# Designing a minibinder for a UspA domain-containing protein (TACK group)

Target, UspA domain-containing protein: MEVSIRSILIPIGLKTSLSPLEFLDYLIPDKSGVEVTLMTVITLPSVTSLEQNEIEELDIVKESNKKLDESAEILSRMGFKVRKKILYSRDVAEAIIEESIQNPYDLIILIKRRKVPKFIGRSISKSVLPRIFKPILVLTME

Starting design, an 80-residue minibinder: EEFLRFLPDEDDPNVELMIVRLPNGRKIFAIYDPEDDSRFAIGEESPDGVLTLVRRFSSDATIEERKRRFFEILRELLAQ

Here is the predicted structure of the unmutated complex.
């Protein structure tokens, strides 16, 4: 096992397909001591005076928790230790950047819709790639 | 460029494309086709946006050997 990859951040959304993550069986064959943090960034309605318990009852938050639970089970079946995380932010790219700075991730995996490679550099968020100095692996989904 | 030969048409649904940004800022492109493993390729984007072929995989190796080598190289690149 490569000693350099022990903590992985994977931001996901409600429509993210986890099928691209099957590559992790090949990339990290020995998963002992490897932890994956699944993270969802939720943008709350701009007009909000909601209490914490009201936020937790929003459909988007409930659906996000369900998606995280299902996704965590998939990764756990592959052998990873999994943490789940929800952040609230109006700027998803900034939330990912800040998370990458504040925590000791060794690898960040972004999952995006499949695109023809001629536009690869433009289909990835320009604000994320230049501002994170940790390795980033971009995977495609259908 | 030589790497461009490995790129799929826009409608080819079978090719997996991986983009790797290394800690030193280099962009590595990795192509994996589960139905045509002769299309395993690793390329690099130069600062001016030109994609060049970094690694081509031998067609004489078994499918599993090519997968093993492909991911070994990717792990080495990620670890610096």
């Amino acid at each position: 096992m490569e000693v350099s990859i022990r903590s992985i951040l994977i931001p996901i959304g409600l429509k993210t397909s986890l099928s691209p993550l099957e590559f992790l069986d090949y990339l990290i064959p020995d998963k002992s001591g490897v932890e994956v943090t699944l993270m969802t960034v939720i943008t709350l309605p701009s007009v909000t005076s909601l209490e914490q318990n009201e936020i937790e009852e929003l459909d988007i938050v409930k659906e996000s928790n369900k998606k995280l639970d299902e996704s965590a089970e998939i990764l756990s079946r592959m052998g990873f230790k999994v943490r789940k995380k929800i952040l609230y932010s109006r700027d998803v790219a900034e939330a990912i950047i800040e998370e990458s700075i504040q925590n000791p991730y060794d690898l960040i995996i972004l999952i995006k819709r499949r695109k023809v490679p001629k536009f690869i550099g433009r289909s990835i968020s320009k604000s994320v790639l230049p501002r994170i100095f940790k390795p980033i692996l971009v995977l495609t989904m259908e | 460029e030589e790497f461009l030969r490995f790129l799929p048409d826009e409608d080819d649904p079978n090719v997996e494309l991986m983009i790797v940004r290394l800690p030193n800022g280099r962009k590595i492109f990795a192509i994996y086709d589960p139905e045509d493993d002769s299309r395993f390729a690793i390329g690099e984007e130069s600062p001016d946006g030109v994609l060049t072929l970094v690694r081509r995989f031998s067609s004489d190796a078994t499918i599993e050997e090519r997968k093993r080598r492909f991911f070994e190289i990717l792990r080495e690149l990620l670890a610096q």

The structures and the effects on binding below are all computational calls, resting on how a structure prediction model scored the interface; none of them is a measurement.

## Strand 1 and helix 2

Round 1 tests F29N + R75M. Mutations are always in the binder, and each round starts from the template, the best design so far. Here that is the starting design, which has no reliable predicted placement on the target, so the old contacts of F29 (strand 2) and R75 (helix 2) are unknown. The pair is predicted to diminish binding, and the template stays. The new version has no reliable placement either, so contacts can't explain the loss. Methionine does give up arginine's charge and hydrogen-bonding ability.

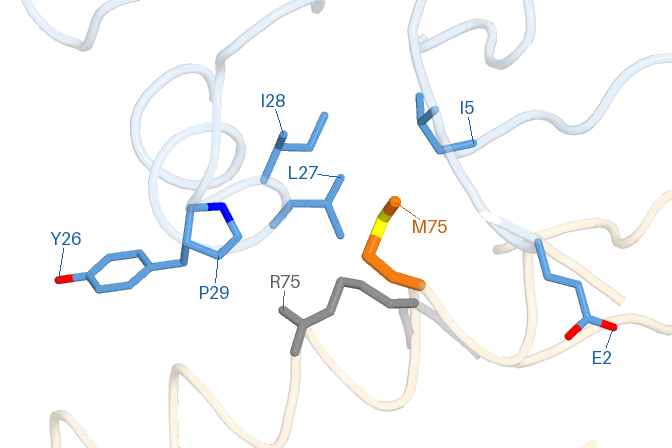
R75M, with the old side chain in gray, the new one in orange and target residues E2, I5, Y26, L27, I28 and P29 in blue. Throughout, dashed lines are the polar contacts of just the one model drawn; a bond that most other predictions lack is treated as absent in the text.

Round 2 tests I19M + R21K, two strand 1 mutations whose old contacts are also unknown. The computed effect on binding is about neutral, and the template stays. The model now places the binder: M19 lies against the target's L129 and V138 and pairs backbone to backbone with V138. The K21 side chain hydrogen-bonds to the backbone of the target's L129 and I132 and rests on L129 and I136, while its backbone pairs with I136. Why these contacts bring no predicted gain is unclear.

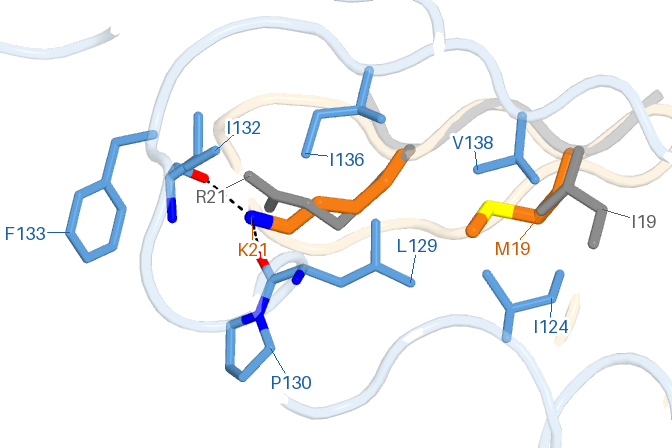
R21K and I19M, with target residues I124, L129, P130, I132, F133, I136 and V138.

Round 3 tests V15D + L74F, one in the loop before strand 1 and one in helix 2, again with no old contacts to cite. The double mutation is computed to be unfavorable, so the template is kept. No dependable placement emerges, and the loss can't be assigned to either change.

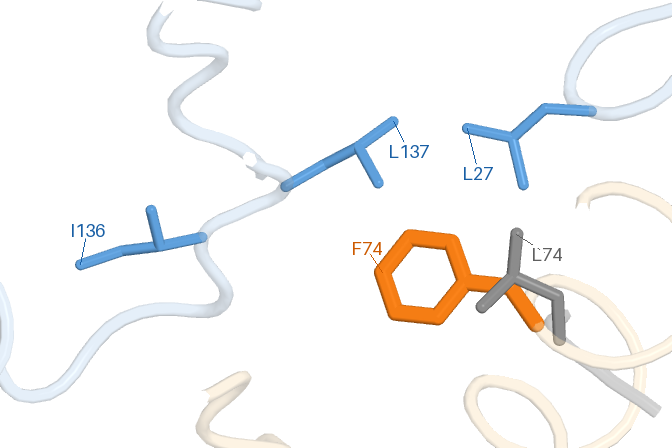
L74F, with target residues L27, I136 and L137.

Round 4 tests F71L + L74H, both in helix 2, where the template's contacts remain unknown. Together they are predicted to destabilize the complex, and the template doesn't change. The variant has no trustworthy placement. Histidine is more polar than leucine, which may matter if position 74 is buried, but the contacts can't confirm that.

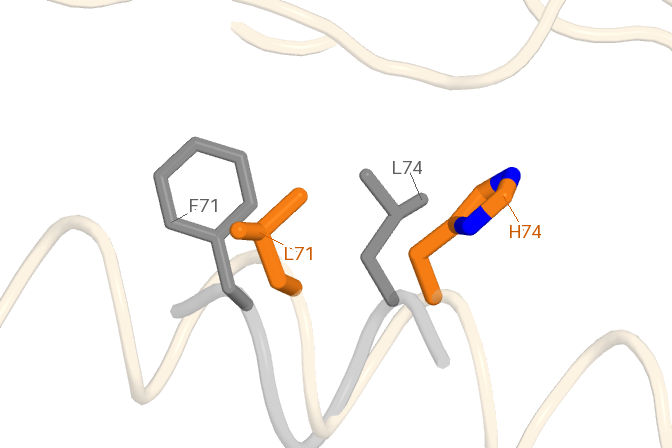
F71L and L74H, with the old binder laid onto the new placement and no target residue close enough to be drawn.

## Loops and helix 2

Round 5 tests P8L + D37P, two loop mutations with no known contacts beforehand. Predicted binding hardly moves, and the template stays. The new placement is unreliable too, so the contacts offer no explanation.

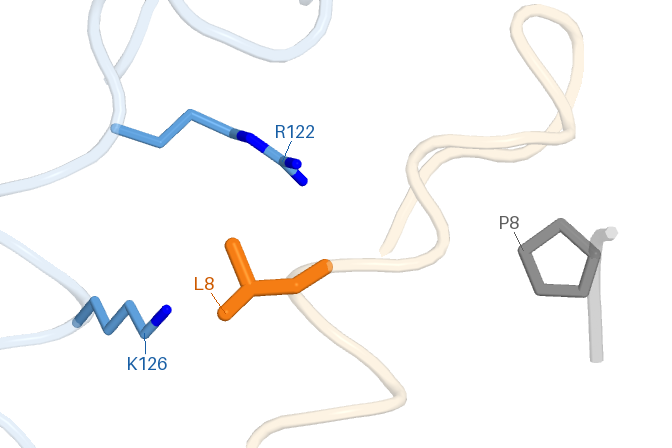
P8L, with the old binder laid onto the new placement and target residues R122 and K126.

Round 6 tests P23V + K67F + F71M, a loop change and two in helix 2, all without known old contacts. The trio is computed to be unfavorable, and the template holds. With no reliable placement and three changes at once, no single residue can be blamed.

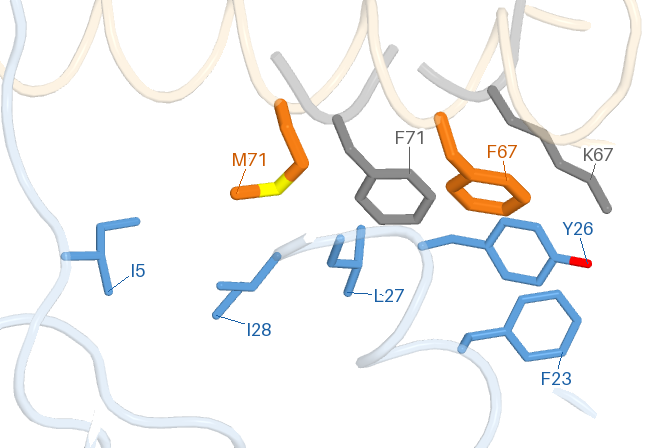
F71M and K67F, with the old binder laid onto the new placement and target residues I5, F23, Y26, L27 and I28.

## Strand 1, strand 2 and helix 2

Round 7 tests V20L + R21K, neighbors in strand 1 whose old contacts are unknown. This pair is predicted to boost binding by a large margin and becomes the new template. The binder now has a reliable placement. L20 rests on the target's L137; the K21 side chain hydrogen-bonds to the backbone of L129 and lies against that residue, and its backbone pairs with I136. Leucine is larger than valine and probably covers the greasy L137 better. R21K brought no gain beside I19M, which points toward V20L, though neither mutation is tested alone.

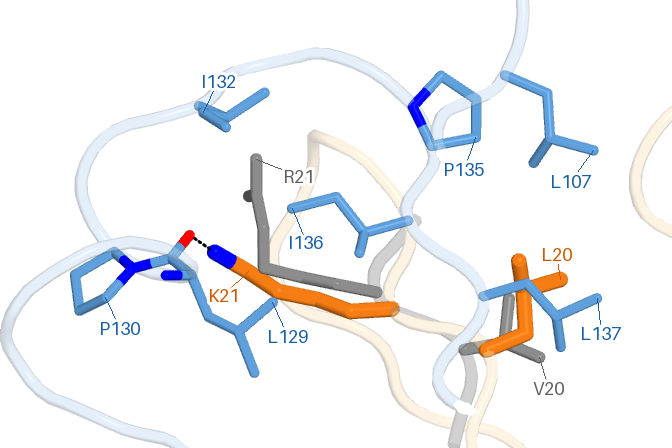
R21K and V20L, with target residues L107, L129, P130, I132, P135, I136 and L137.

Round 8 tests L17I + Y32I + E64N. In the template, the backbone of L17 hydrogen-bonds to the target's T140, Y32 has no steady contact, and E64 rests on F23 but sits near E22, a like charge on the target. The combination is predicted to destabilize the complex strongly, and the template stays. I17 keeps its backbone bonding to T140, I32 still touches nothing steadily, and N64 only grazes F23. Binder residue P23 also loses the target's F133 and K134, while E16, M18 and K67 gain M141. These shifts don't account for so large a loss.

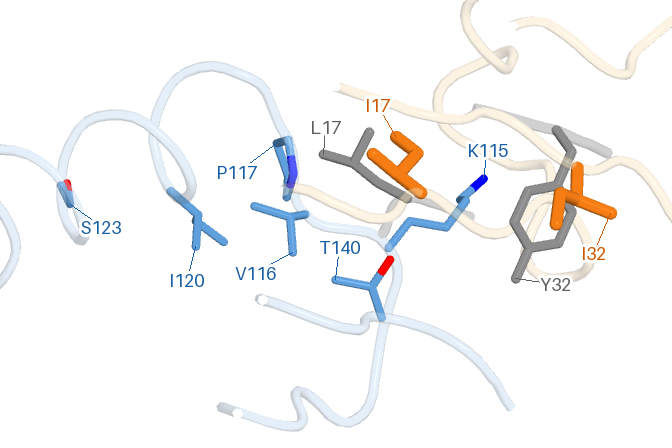
L17I and Y32I, with target residues K115, V116, P117, I120, S123 and T140.

Round 9 tests I19M + F71L + E72L. Before the change, I19 pairs with the target's V138 through its backbone, F71 lies against F23 and L139, and E72 has a faint contact with Y26. The trio is computed to be favorable, and it becomes the template. M19 keeps the backbone pairing and now rests on L129 and V138; L71 touches F23 and Y26, and L72 settles against Y26. A likely reason is that greasy side chains replace a charged one and a shorter one beside greasy target residues, but the shares can't be separated.

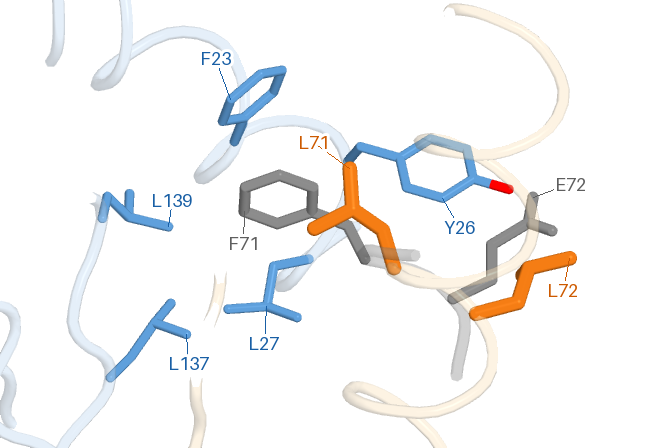
F71L and E72L, with target residues F23, Y26, L27, L137 and L139.

Round 10 tests L72M + L78I, both in helix 2. L72 rests on the target's Y26, and L78 on I5, L27, L107 and P135. This version is predicted to diminish binding, so the template remains. The binder shifts: M72 loses its steady contact, I78 keeps only I5 and L107, and L20 comes away from L137. The lost greasy contact probably contributes, whichever mutation starts it.

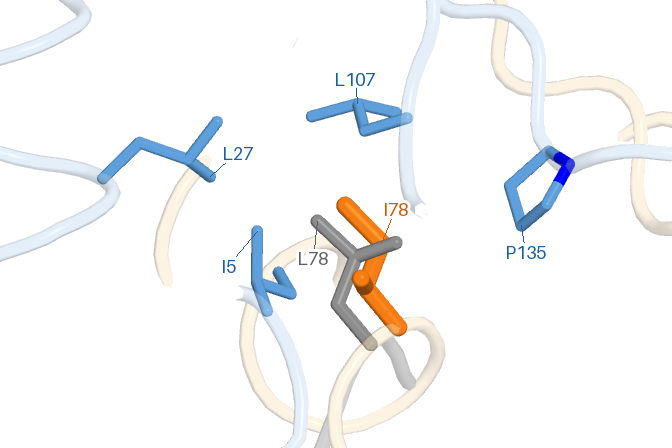
L78I, with target residues I5, L27, L107 and P135.

## The D9–E10 loop and helix 2

Round 11 tests D9N + K67A. D9 makes no steady contact, while K67 lies along the target's F23. The pair is computed to be highly unfavorable, and the template stays. The reliable placement disappears. Alanine is probably too short to cover F23 as lysine does, although D9N could share the blame.

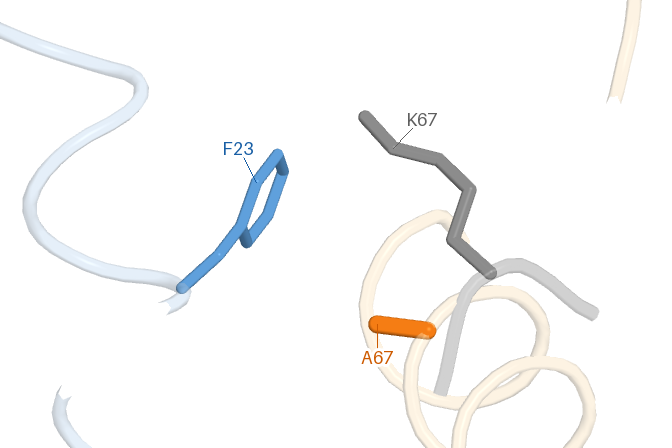
K67A, with the variant laid onto the earlier design's placement and target residue F23.

Round 12 tests D9E + E10N. D9 still has no steady partner, and E10 brushes the target's K115. The predicted change is negligible, and the template is kept. E9 now rests on L129, N10 loses its light contact, and binder residue P23 gains F133. The small gains and the small loss may simply cancel.

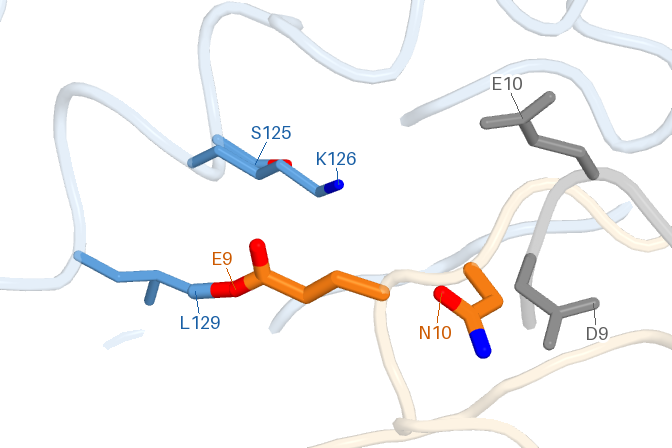
E10N and D9E, with the old binder laid onto the new placement and target residues S125, K126 and L129.

## Strand 1 and the target's C-terminal end

Round 13 tests E16D + L17I. E16 forms a salt bridge with the target's R114 and also rests on R114 and M141; L17 pairs backbone to backbone with T140. The double mutation is predicted to stabilize the complex and becomes the template. D16 keeps the salt bridge and the M141 contact, and I17 keeps its pairing. Elsewhere, E10 gains a salt bridge with K126, and the backbone of P13 hydrogen-bonds to R114. The added attraction between E10 and K126 may explain part of the gain.

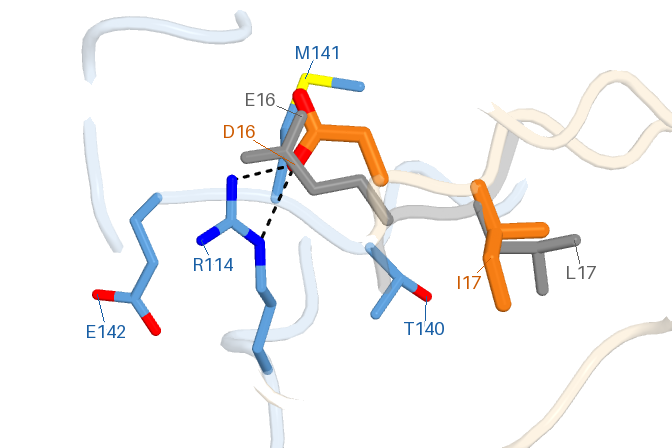
E16D and L17I, with target residues R114, T140, M141 and E142.

Round 14 tests E64N + K67I in helix 2. E64 has no steady contact, and K67 lies against the target's F23. Computed binding stays level, and so does the template. N64 now touches F23, and I67 covers both F23 and M141. The binder also shifts, however: E10 loses its salt bridge with K126, and D16 loses M141. New greasy contact may be offsetting lost charge pairing.

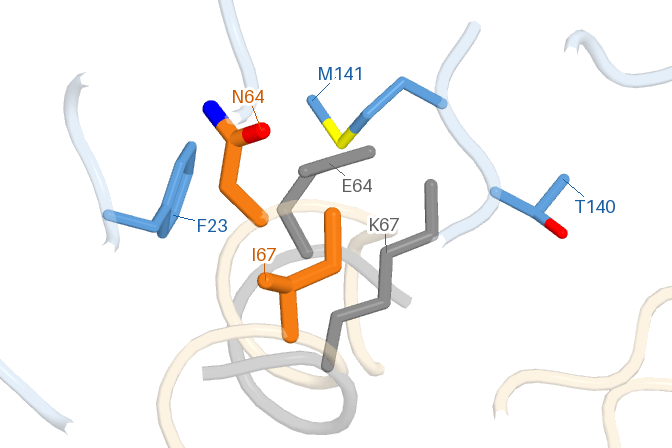
K67I and E64N, with the old binder laid onto the new placement and target residues F23, T140 and M141.

## Strand 1 and the loop before it

Round 15 tests V15L + K21R. V15 lightly meets the target's R114 and T140. The K21 side chain hydrogen-bonds to the backbone of L129 and rests on that residue, while its backbone pairs with I136. Together the mutations are predicted to diminish binding sharply, and the template stays. No reliable placement survives. Arginine keeps the positive charge, so charge alone doesn't explain the result, and V15L may be responsible instead.

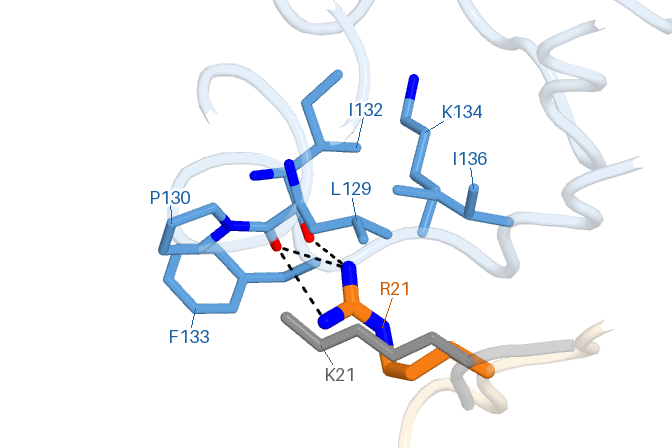
K21R, with target residues L129, P130, I132, F133, K134 and I136.

Round 16 tests E10D + L20E. E10 forms salt bridges with the target's K112 and K126 and lies against K126; L20 rests on L137. The pair is computed to be strongly unfavorable, and the template is unchanged. The placement again becomes unreliable. Glutamate probably suits the greasy surface of L137 poorly, but the shorter acid at position 10 could also contribute.

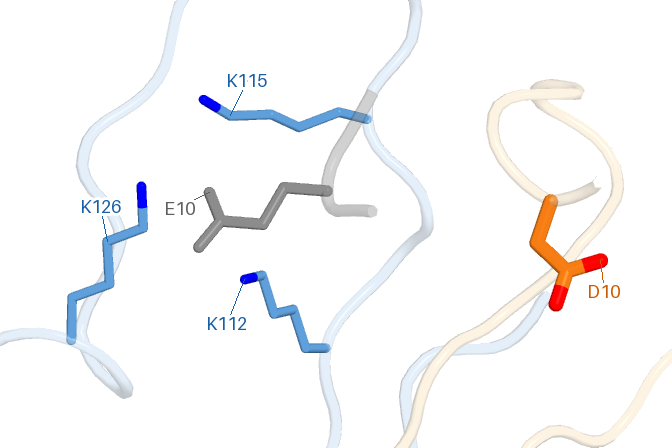
E10D, with the variant laid onto the earlier design's placement and target residues K112, K115 and K126.

## The final design

The best design is the template from round 13. It carries E16D, L17I, I19M, V20L, R21K, F71L and E72L, and its predicted binding is far better than the start's.

Final design: EEFLRFLPDEDDPNVDIMMLKLPNGRKIFAIYDPEDDSRFAIGEESPDGVLTLVRRFSSDATIEERKRRFLLILRELLAQ

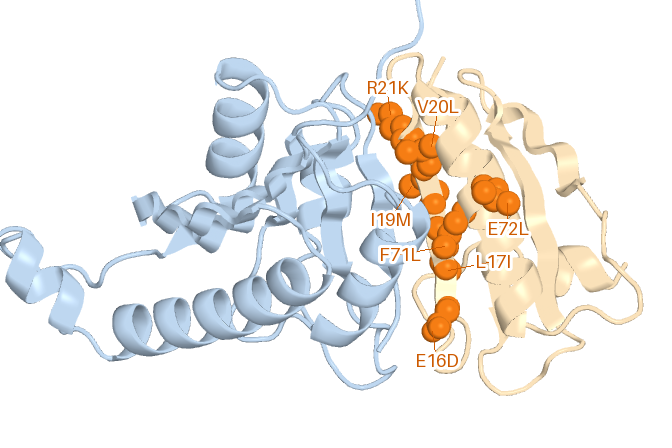
The whole final complex, with the target in pale blue, the binder in pale orange and the side chains that differ from the start as orange spheres.

## What this target wants from a binder

The predictions favor a strand whose backbone pairs with the target's I136, V138 and T140, through binder positions 21, 19 and 17. Position 20 wants a greasy side chain against L137: leucine appears in the largest predicted gain and glutamate in a large loss, each alongside another mutation. Methionine suits position 19, and lysine at 21 reaches the backbone of L129. Arginine at 21 looks risky, though V15L clouds that test.

Around this strand, acids suit the target's basic residues. Glutamate at 10 can meet K112 and K126, and either acid at 16 can meet R114.

Helix 2 wants greasy contact and reach. Position 67 needs length over F23, which lysine and isoleucine both supply; alanine and phenylalanine appear only in losing combinations. Leucine at 71 also rests on F23. Leucine at 78 covers I5, L27, L107 and P135 more fully than isoleucine does. Arginine at 75 hydrogen-bonds through its side chain to the backbone of Y26 and lies against P29, so it is best kept.

The predictions advise against a charge facing L137, a short side chain over F23, and casual changes at V15 or L74, where both substitutions tried at each fall in losing combinations for reasons the contacts don't settle. Most mutations were tested together, so these are leads for single-mutation tests, and whether any of these designs truly binds is unknown.